Interviewer: The target is a LytR/AlgR family response regulator transcription factor from Bacteroidota.

Target sequence: MFDQKQKEFNSVQTEYIFIKTAKKTKKIMIRDILFIESMENYIVIYTSQSKETVYCTLKVIAENLPTRSFFQSHRSFIVNADHIQAIEGNIIEIGSHKIPVSRSFKDHIYNTYIEGHFIARNRKAGD

Starting minibinder: SREEIAIRLAKEAAKAAARGELSDAAQDALRDRFVAETGFDEDSFYALLARAYQIAEEKGEEYLENSPEVFEELRRKLRRLQ

Predicted starting complex, target first:
């Protein structure tokens, strides 16, 4: 399943999306998206500068994001790997935000976005 | 109530995390207690833990523990995940 989504995004890159907010259509640069949280009837896109409410599902927004950097961490969260600062247990850290990682996603996330970027000697982070 | 138990367990885990004292084994034990004692699923535990941990770091453990606003926020998040 993830391999198929990864293949789809590897064929097309986008640099921005347009969303509808309450009063305007707003451009969001994909590199500025930190993570996305699903609510009952809408999603919230957290960027480096704002948070934006969009009336769509995580599935719909995910179809518009590059799978090279964006992955679902939890049934309610999509994360931009480019902004991950640390992972502690089942928690991803991006700035002051703590984003959960469910057990069902953990192995895929690690193997796809983390393992290939490890320093081979396992040096302690933050020394 | 089971919501009260769920929130208390998430806060316990979050305080430990904020202190640098939440090992993987301790987190797993608290997760398993959460599921066993409340019937809510693992994903609910992780979401409550993440938000409670963020609150503890931003506003302190006493605010996390004692604020009615925090309780209601975590309760709404828990209900949304169901």
């Amino acid at each position: 399943m993830f391999d198929q989504k990864q293949k789809e995004f590897n064929s097309v890159q986008t640099e921005y999306i347009f969303i509808k907010t309450a009063k305007k259509t707003k451009k969001i640069m994909i590199r500025d998206i930190l993570f996305i949280e699903s609510m009952e009837n809408y999603i919230v896109i957290y960027t480096s500068q704002s948070k934006e409410t969009v009336y769509c599902t995580l599935k719909v927004i995910a179809e518009n994001l590059p799978t090279r950097s964006f992955f679902q961490s939890h049934r309610s969260f999509i994360v931009n790997a480019d902004h991950i600062q640390a992972i502690e247990g089942n928690i991803i850290e991006i700035g002051s935000h703590k984003i959960p990682v469910s057990r069902s996603f953990k192995d895929h996330i690690y193997n796809t976005y983390i393992e290939g970027h490890f320093i081979a000697r396992n040096r302690k982070a933050g020394d | 109530s089971r919501e009260e138990i769920a929130i208390r367990l998430a806060k316990e885990a979050a305080k430990a995390a904020a202190r640098g004292e939440l090992s993987d084994a301790a987190q797993d034990a608290l997760r398993d207690r959460f599921v066993a004692e409340t019937g809510f699923d693992e994903d609910s535990f992780y979401a409550l833990l993440a938000r409670a941990y963020q609150i503890a770091e931003e506003k302190g453990e006493e605010y996390l523990e004692n604020s009615p606003e925090v309780f209601e926020e975590l309760r709404r998040k828990l209900r949304r995940l169901q």

Designer: All structures and binding changes here are computed predictions, not laboratory measurements.

Interviewer: What does Asp43→Thr do to the starting binder?

Designer: It is predicted to bind far more weakly. Asp43, in the binder's third helix, rests against the target's His74, makes a backbone hydrogen bond with it, and forms a salt bridge with Arg75. The threonine variant has no reliable placement on the target, perhaps because it lacks the negative charge that suits Arg75.

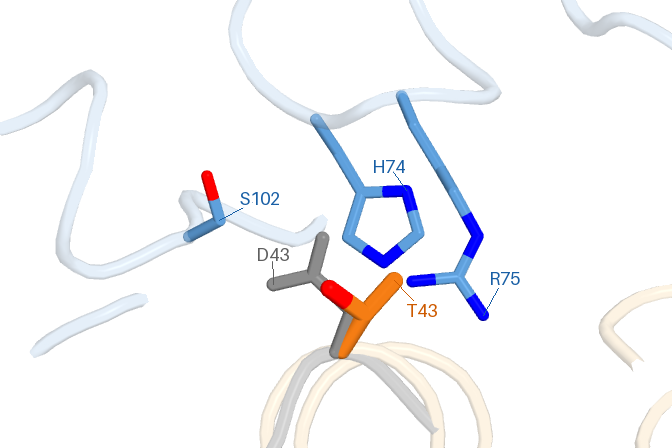
Asp43→Thr overlaid on the baseline pose near the target's His74, Arg75 and Ser102, with the old side chain gray, the new one orange and target residues blue. The close-ups each come from a single predicted structure, whose polar contacts are dashed; the text follows the consensus of the predictions, so the two can differ.

Interviewer: And Tyr46→Ser + Tyr53→Lys, further along that helix?

Designer: Predicted affinity falls sharply. Tyr46 lies against the target's Asn90 and Ser102, while Tyr53 hydrogen-bonds to its Glu88 and leans on its Lys98. With both rings gone, no convincing complex emerges. Lost packing is a plausible cause, but neither substitution can be singled out.

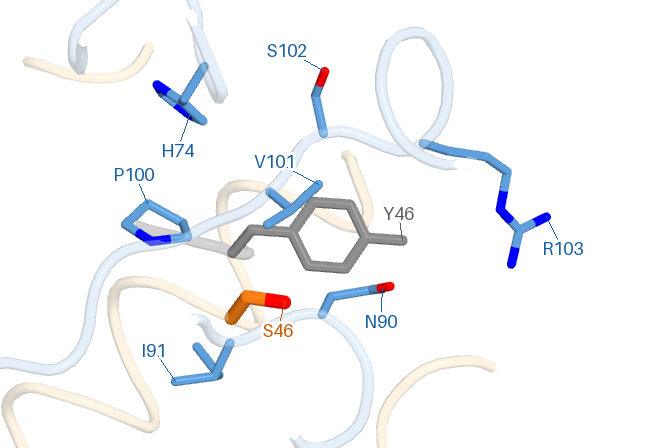
Tyr46→Ser, with target residues including Asn90, Ser102 and Arg103.

Interviewer: Suppose the pair is Ala47→Val + Tyr53→Lys?

Designer: That is predicted to be strongly deleterious. Valine settles against the target's Pro100, which alanine only grazes, but Lys53 finds no lasting partner in place of the target's Glu88 and Lys98. The binder's Leu49 also loses touch with the target's Ile91. Repulsion between the lysines may contribute, though the two substitutions remain entangled.

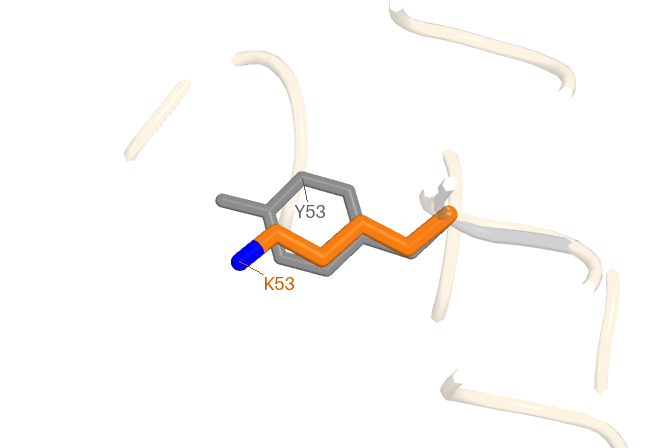
Tyr53→Lys, with the old binder overlaid on the new pose and no target residue near enough to draw.

Interviewer: What comes of Gln54→Arg?

Designer: Computed binding goes down a long way. Gln54, also in the third helix, fits against the target's Ser96 and Lys98 and hydrogen-bonds to the latter's backbone. The arginine variant cannot be positioned with confidence. A longer, positive side chain probably fits poorly beside that lysine.

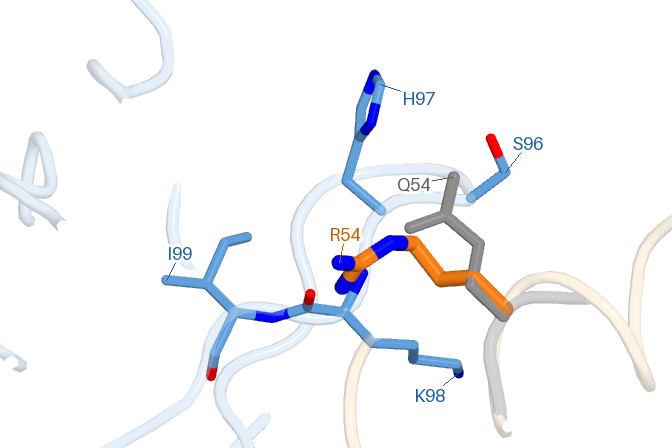
Gln54→Arg overlaid on the baseline pose beside the target's Ser96, His97, Lys98 and Ile99.

Interviewer: How does Glu42→Asn fare?

Designer: It is predicted to diminish binding greatly. Glu42, near the start of the third helix, forms a salt bridge with the target's Arg103. Neutral asparagine merely brushes that arginine, so the lost charge pair is likely part of the cost.

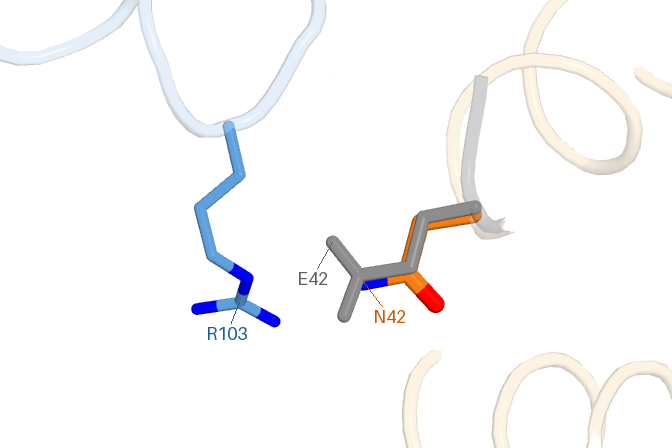
Glu42→Asn beside the target's Arg103.

Interviewer: What about Ala50→Thr?

Designer: Predicted affinity drops steeply. From the middle of the same helix, Ala50 nestles against the target's Lys98 and Pro100. Threonine leaves the binding arrangement uncertain. I infer that this spot has little room for a branched, partly polar side chain.

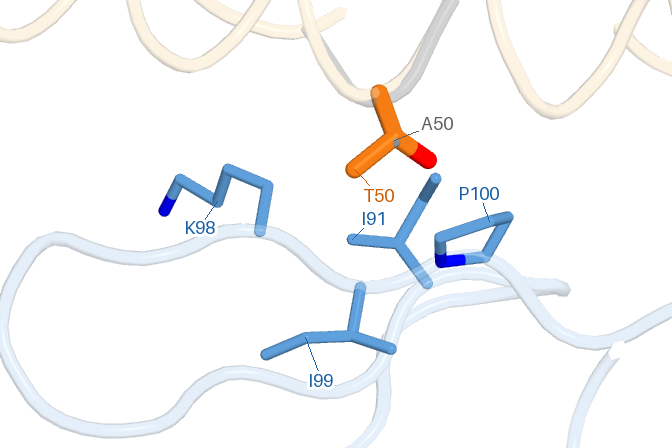
Ala50→Thr overlaid on the baseline pose among the target's Ile91, Lys98, Ile99 and Pro100.

Interviewer: And Asp41→Asn, in the loop before that helix?

Designer: The variant is predicted to bind more weakly. Asp41 pairs with the target's Arg75, whereas asparagine holds no persistent contact. The binder's Asp43 loses its own salt bridge to that arginine too, although its Arg80 gains a hydrogen bond to the backbone of the target's Ser38. Since asparagine is similar in size, charge seems to be what matters.

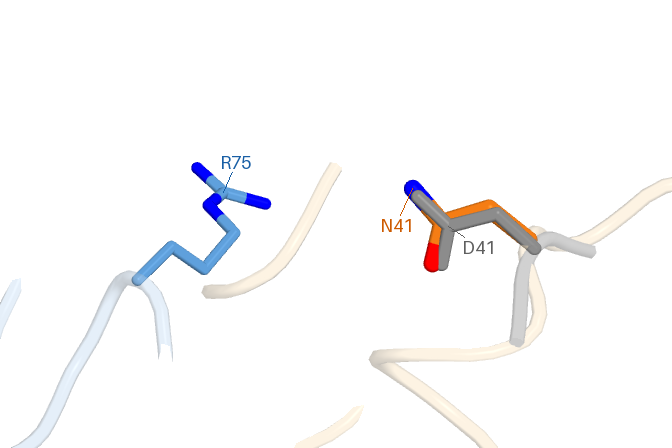
Asp41→Asn near the target's Arg75.

Interviewer: What happens with Ala47→Ser?

Designer: Computed binding goes up, and this becomes the baseline. Alanine lightly touches the target's His74 and Pro100, and serine does the same while also skimming its Phe77. Such faint contacts do not really explain the gain.

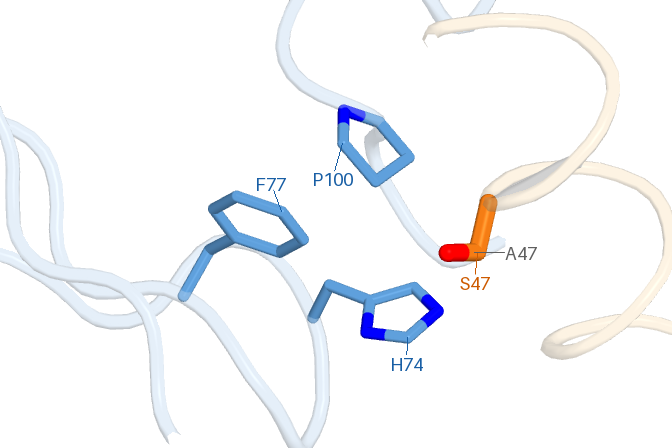
Ala47→Ser with the target's His74, Phe77 and Pro100.

Interviewer: With Ser47 in place, what does Asp43→Asn + Ser44→Pro do?

Designer: The pair is predicted to be highly deleterious. In this baseline, Asp43 hydrogen-bonds to the target's Ser102 as well as engaging His74 and Arg75, while the binder's Ser44 just grazes that arginine. The variant yields no trustworthy pose. Asparagine removes a charge and proline constrains the backbone, so either or both could be responsible.

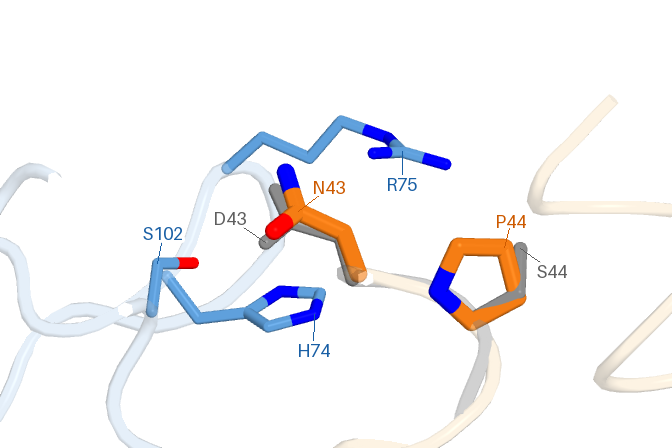
Asp43→Asn + Ser44→Pro overlaid on the baseline pose near the target's His74, Arg75 and Ser102.

Interviewer: How about Gln54→Ser?

Designer: Predicted affinity falls markedly. Glutamine now lies along the target's Ser96, His97 and Lys98, with its hydrogen bond to the backbone intact. Serine, apparently too short, scarcely reaches Ser96 and Lys98. Two other hydrogen bonds vanish as well, from the binder's Gln27 to the target's Asn90 and from the binder's Glu58 to the target's Ser96.

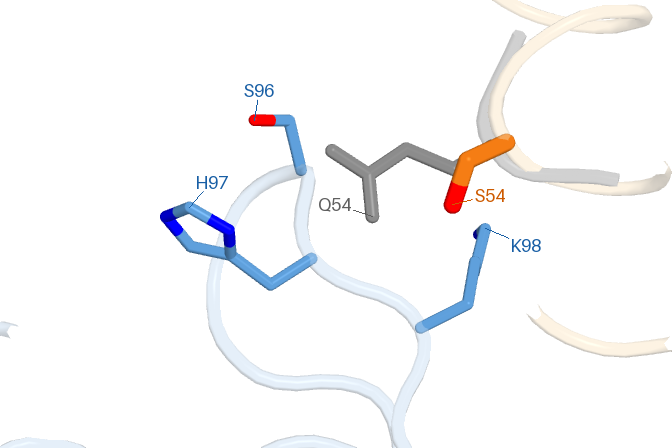
Gln54→Ser beside the target's Ser96, His97 and Lys98.

Interviewer: And Gln54→Arg on the Ser47 baseline?

Designer: Again it is predicted to bind much more weakly, and no dependable complex replaces glutamine's close fit. Taken with serine, this suggests that the target's backbone at Lys98 calls for a neutral hydrogen-bonding group at about glutamine's reach.

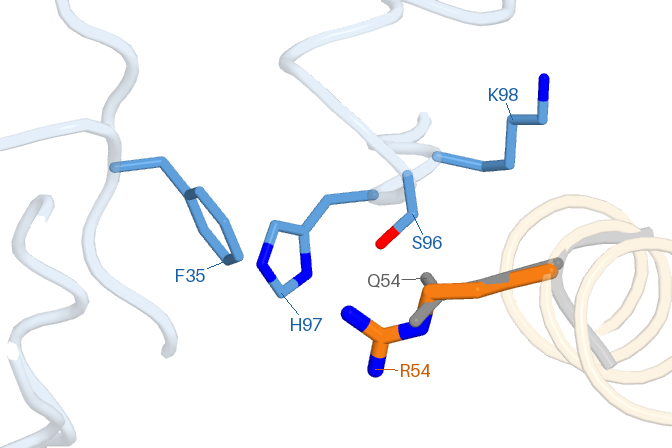
Gln54→Arg overlaid on the baseline pose with the target's Phe35, Ser96, His97 and Lys98.

Interviewer: What does Tyr53→Asp do?

Designer: Computed binding plunges. The tyrosine covers the target's Glu88, Ile91 and Lys98 and hydrogen-bonds to the glutamate. With aspartate, the binder has no clear placement. Aspartate offers little nonpolar surface and may be repelled by Glu88. This round tests the position alone, and suggests that the ring is valuable.

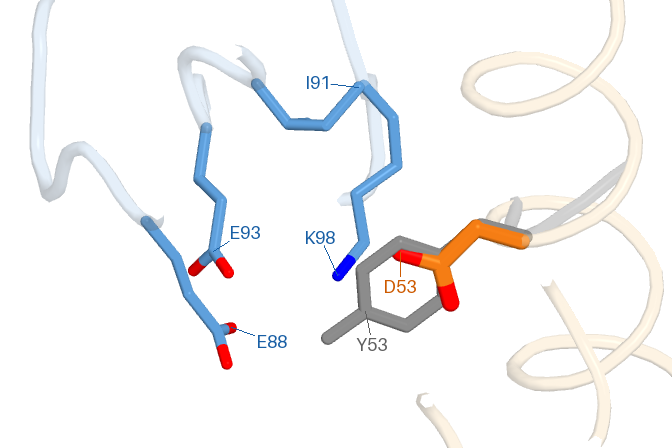
Tyr53→Asp with the target's Glu88, Ile91, Glu93 and Lys98.

Interviewer: What is the result of Glu42→Asp?

Designer: It is predicted to boost binding, so Asp42 joins Ser47 in the baseline. Both acids form a salt bridge with the target's Arg103, so the contacts alone do not account for the difference. The shorter side chain might hold the charge in place with less flexibility.

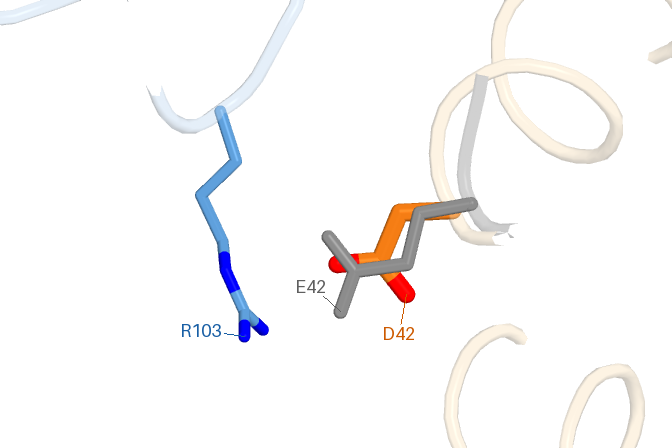
Glu42→Asp beside the target's Arg103.

Interviewer: From there, what about Asp42→Pro?

Designer: Predicted affinity falls. Proline gives up the salt bridge with the target's Arg103 and makes no stable contact. Nearby, the binder's Ser44 gains a hydrogen bond to the target's Arg75, and its Asp43 trades a hydrogen bond with the target's Ser102 for simple packing. Both uncharged replacements at position 42 lose ground, which points to a preference for an acid.

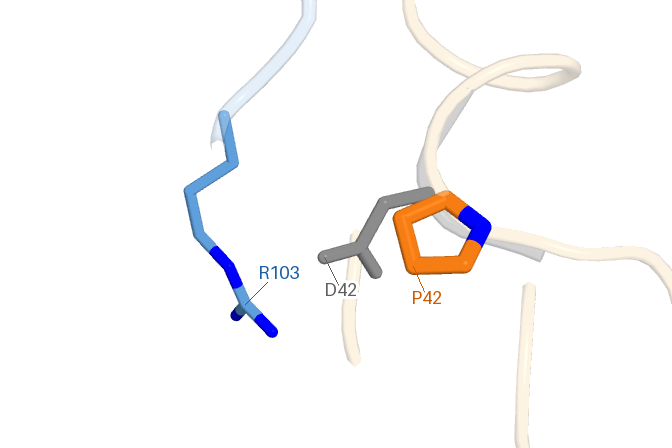
Asp42→Pro near the target's Arg103.

Interviewer: And Asp43→His?

Designer: That is predicted to diminish binding severely. Aspartate ties together the target's His74, Arg75 and Ser102, and histidine leaves no credible pose. A bulkier, largely neutral ring presumably cannot reproduce that network. Every replacement tried here removes the negative charge.

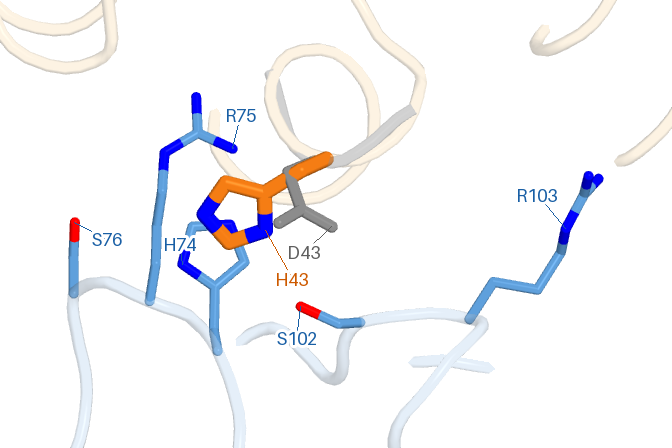
Asp43→His overlaid on the baseline pose among the target's His74, Arg75, Ser76, Ser102 and Arg103.

Interviewer: How does Tyr46→Asn turn out?

Designer: It is predicted to bind more weakly. In this baseline the tyrosine rests against the target's Asn90 and Arg103. Asparagine instead hydrogen-bonds to the backbone of the target's Val101, and the binder's Tyr53 picks up contact with the target's Ile91. Those gains seem not to repay the loss of a broad aromatic surface.

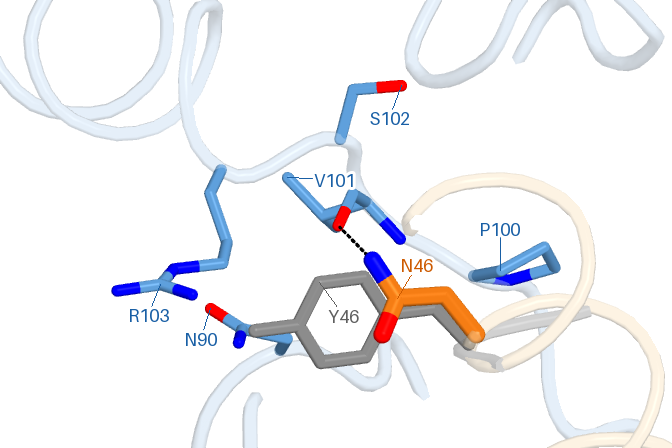
Tyr46→Asn with the target's Asn90, Pro100, Val101, Ser102 and Arg103.

Interviewer: What about Ala17→Lys + Ser47→Ala?

Designer: The pair is predicted to be beneficial and is carried forward. Ala17, in the binder's first helix, has no regular partner, but lysine reaches the target's Glu88 and Ile91, lying against both and forming a salt bridge with the glutamate. Position 47 only skims the target's His74 and Pro100 either way.

The binder's Tyr53 loses its hydrogen bond to the target's Glu88, but both it and Ala50 gain contact with the target's Ile91, and the binder's Asp43 draws against the target's Arg75. Lysine's charged tip and nonpolar stem suit its new neighbors, though this round cannot divide the credit between the substitutions.

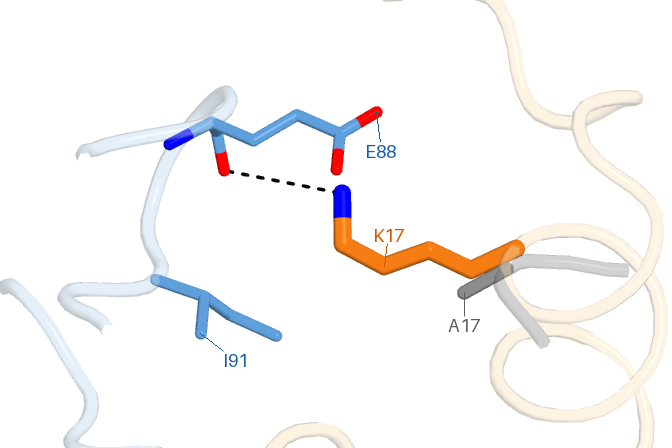
Ala17→Lys with the target's Glu88 and Ile91.

Interviewer: Which design comes out best overall?

Designer: The one from that round, which is predicted to bind far more tightly than the start, with a confidently modelled interface. Position 47 is alanine again, so the net change is Ala17→Lys + Glu42→Asp.

Final sequence: SREEIAIRLAKEAAKAKARGELSDAAQDALRDRFVAETGFDDDSFYALLARAYQIAEEKGEEYLENSPEVFEELRRKLRRLQ

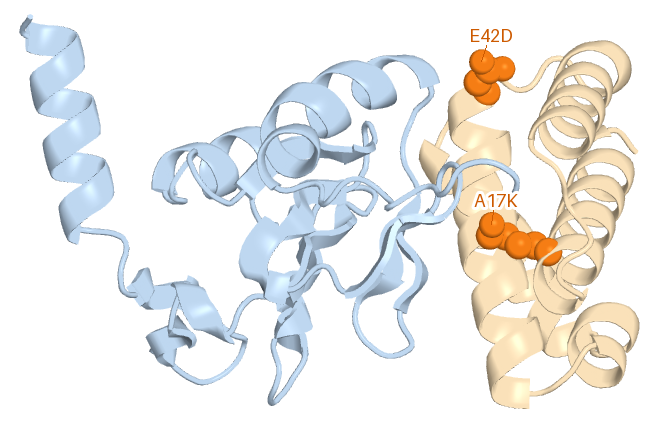
The whole final complex, with the target pale blue, the binder pale orange and side chains that differ from the start as orange spheres.

Interviewer: So what does this target want from a binder?

Designer: The predictions favor an interface built around the binder's third helix, with a run of acids at its start. Asp41 and Asp43 face the target's Arg75, and position 42 faces its Arg103, where aspartate does better than glutamate.

Further along, they favor the binder's Tyr46 against the target's Asn90 and Arg103, and a small Ala50 and aromatic Tyr53 against the target's Ile91 and Lys98. The binder's Gln54 supplies a hydrogen bond to the target's backbone. Position 47 accommodates alanine or serine, and the best design adds a lysine at 17 facing the target's Glu88.

Other contacts persist but are untested by substitution. The binder's Gln27, Glu57 and Glu58 meet the target's Asn90, Lys98 and Ser96, respectively, and the binder's Lys77, Arg80 and Leu81 meet the target's Glu37, Met39 and Arg75.

The predictions argue against neutralizing the acids at 41 to 43, exchanging either interface tyrosine for a small polar residue, enlarging Ala50 to threonine, or replacing Gln54 with something much shorter or longer and positively charged.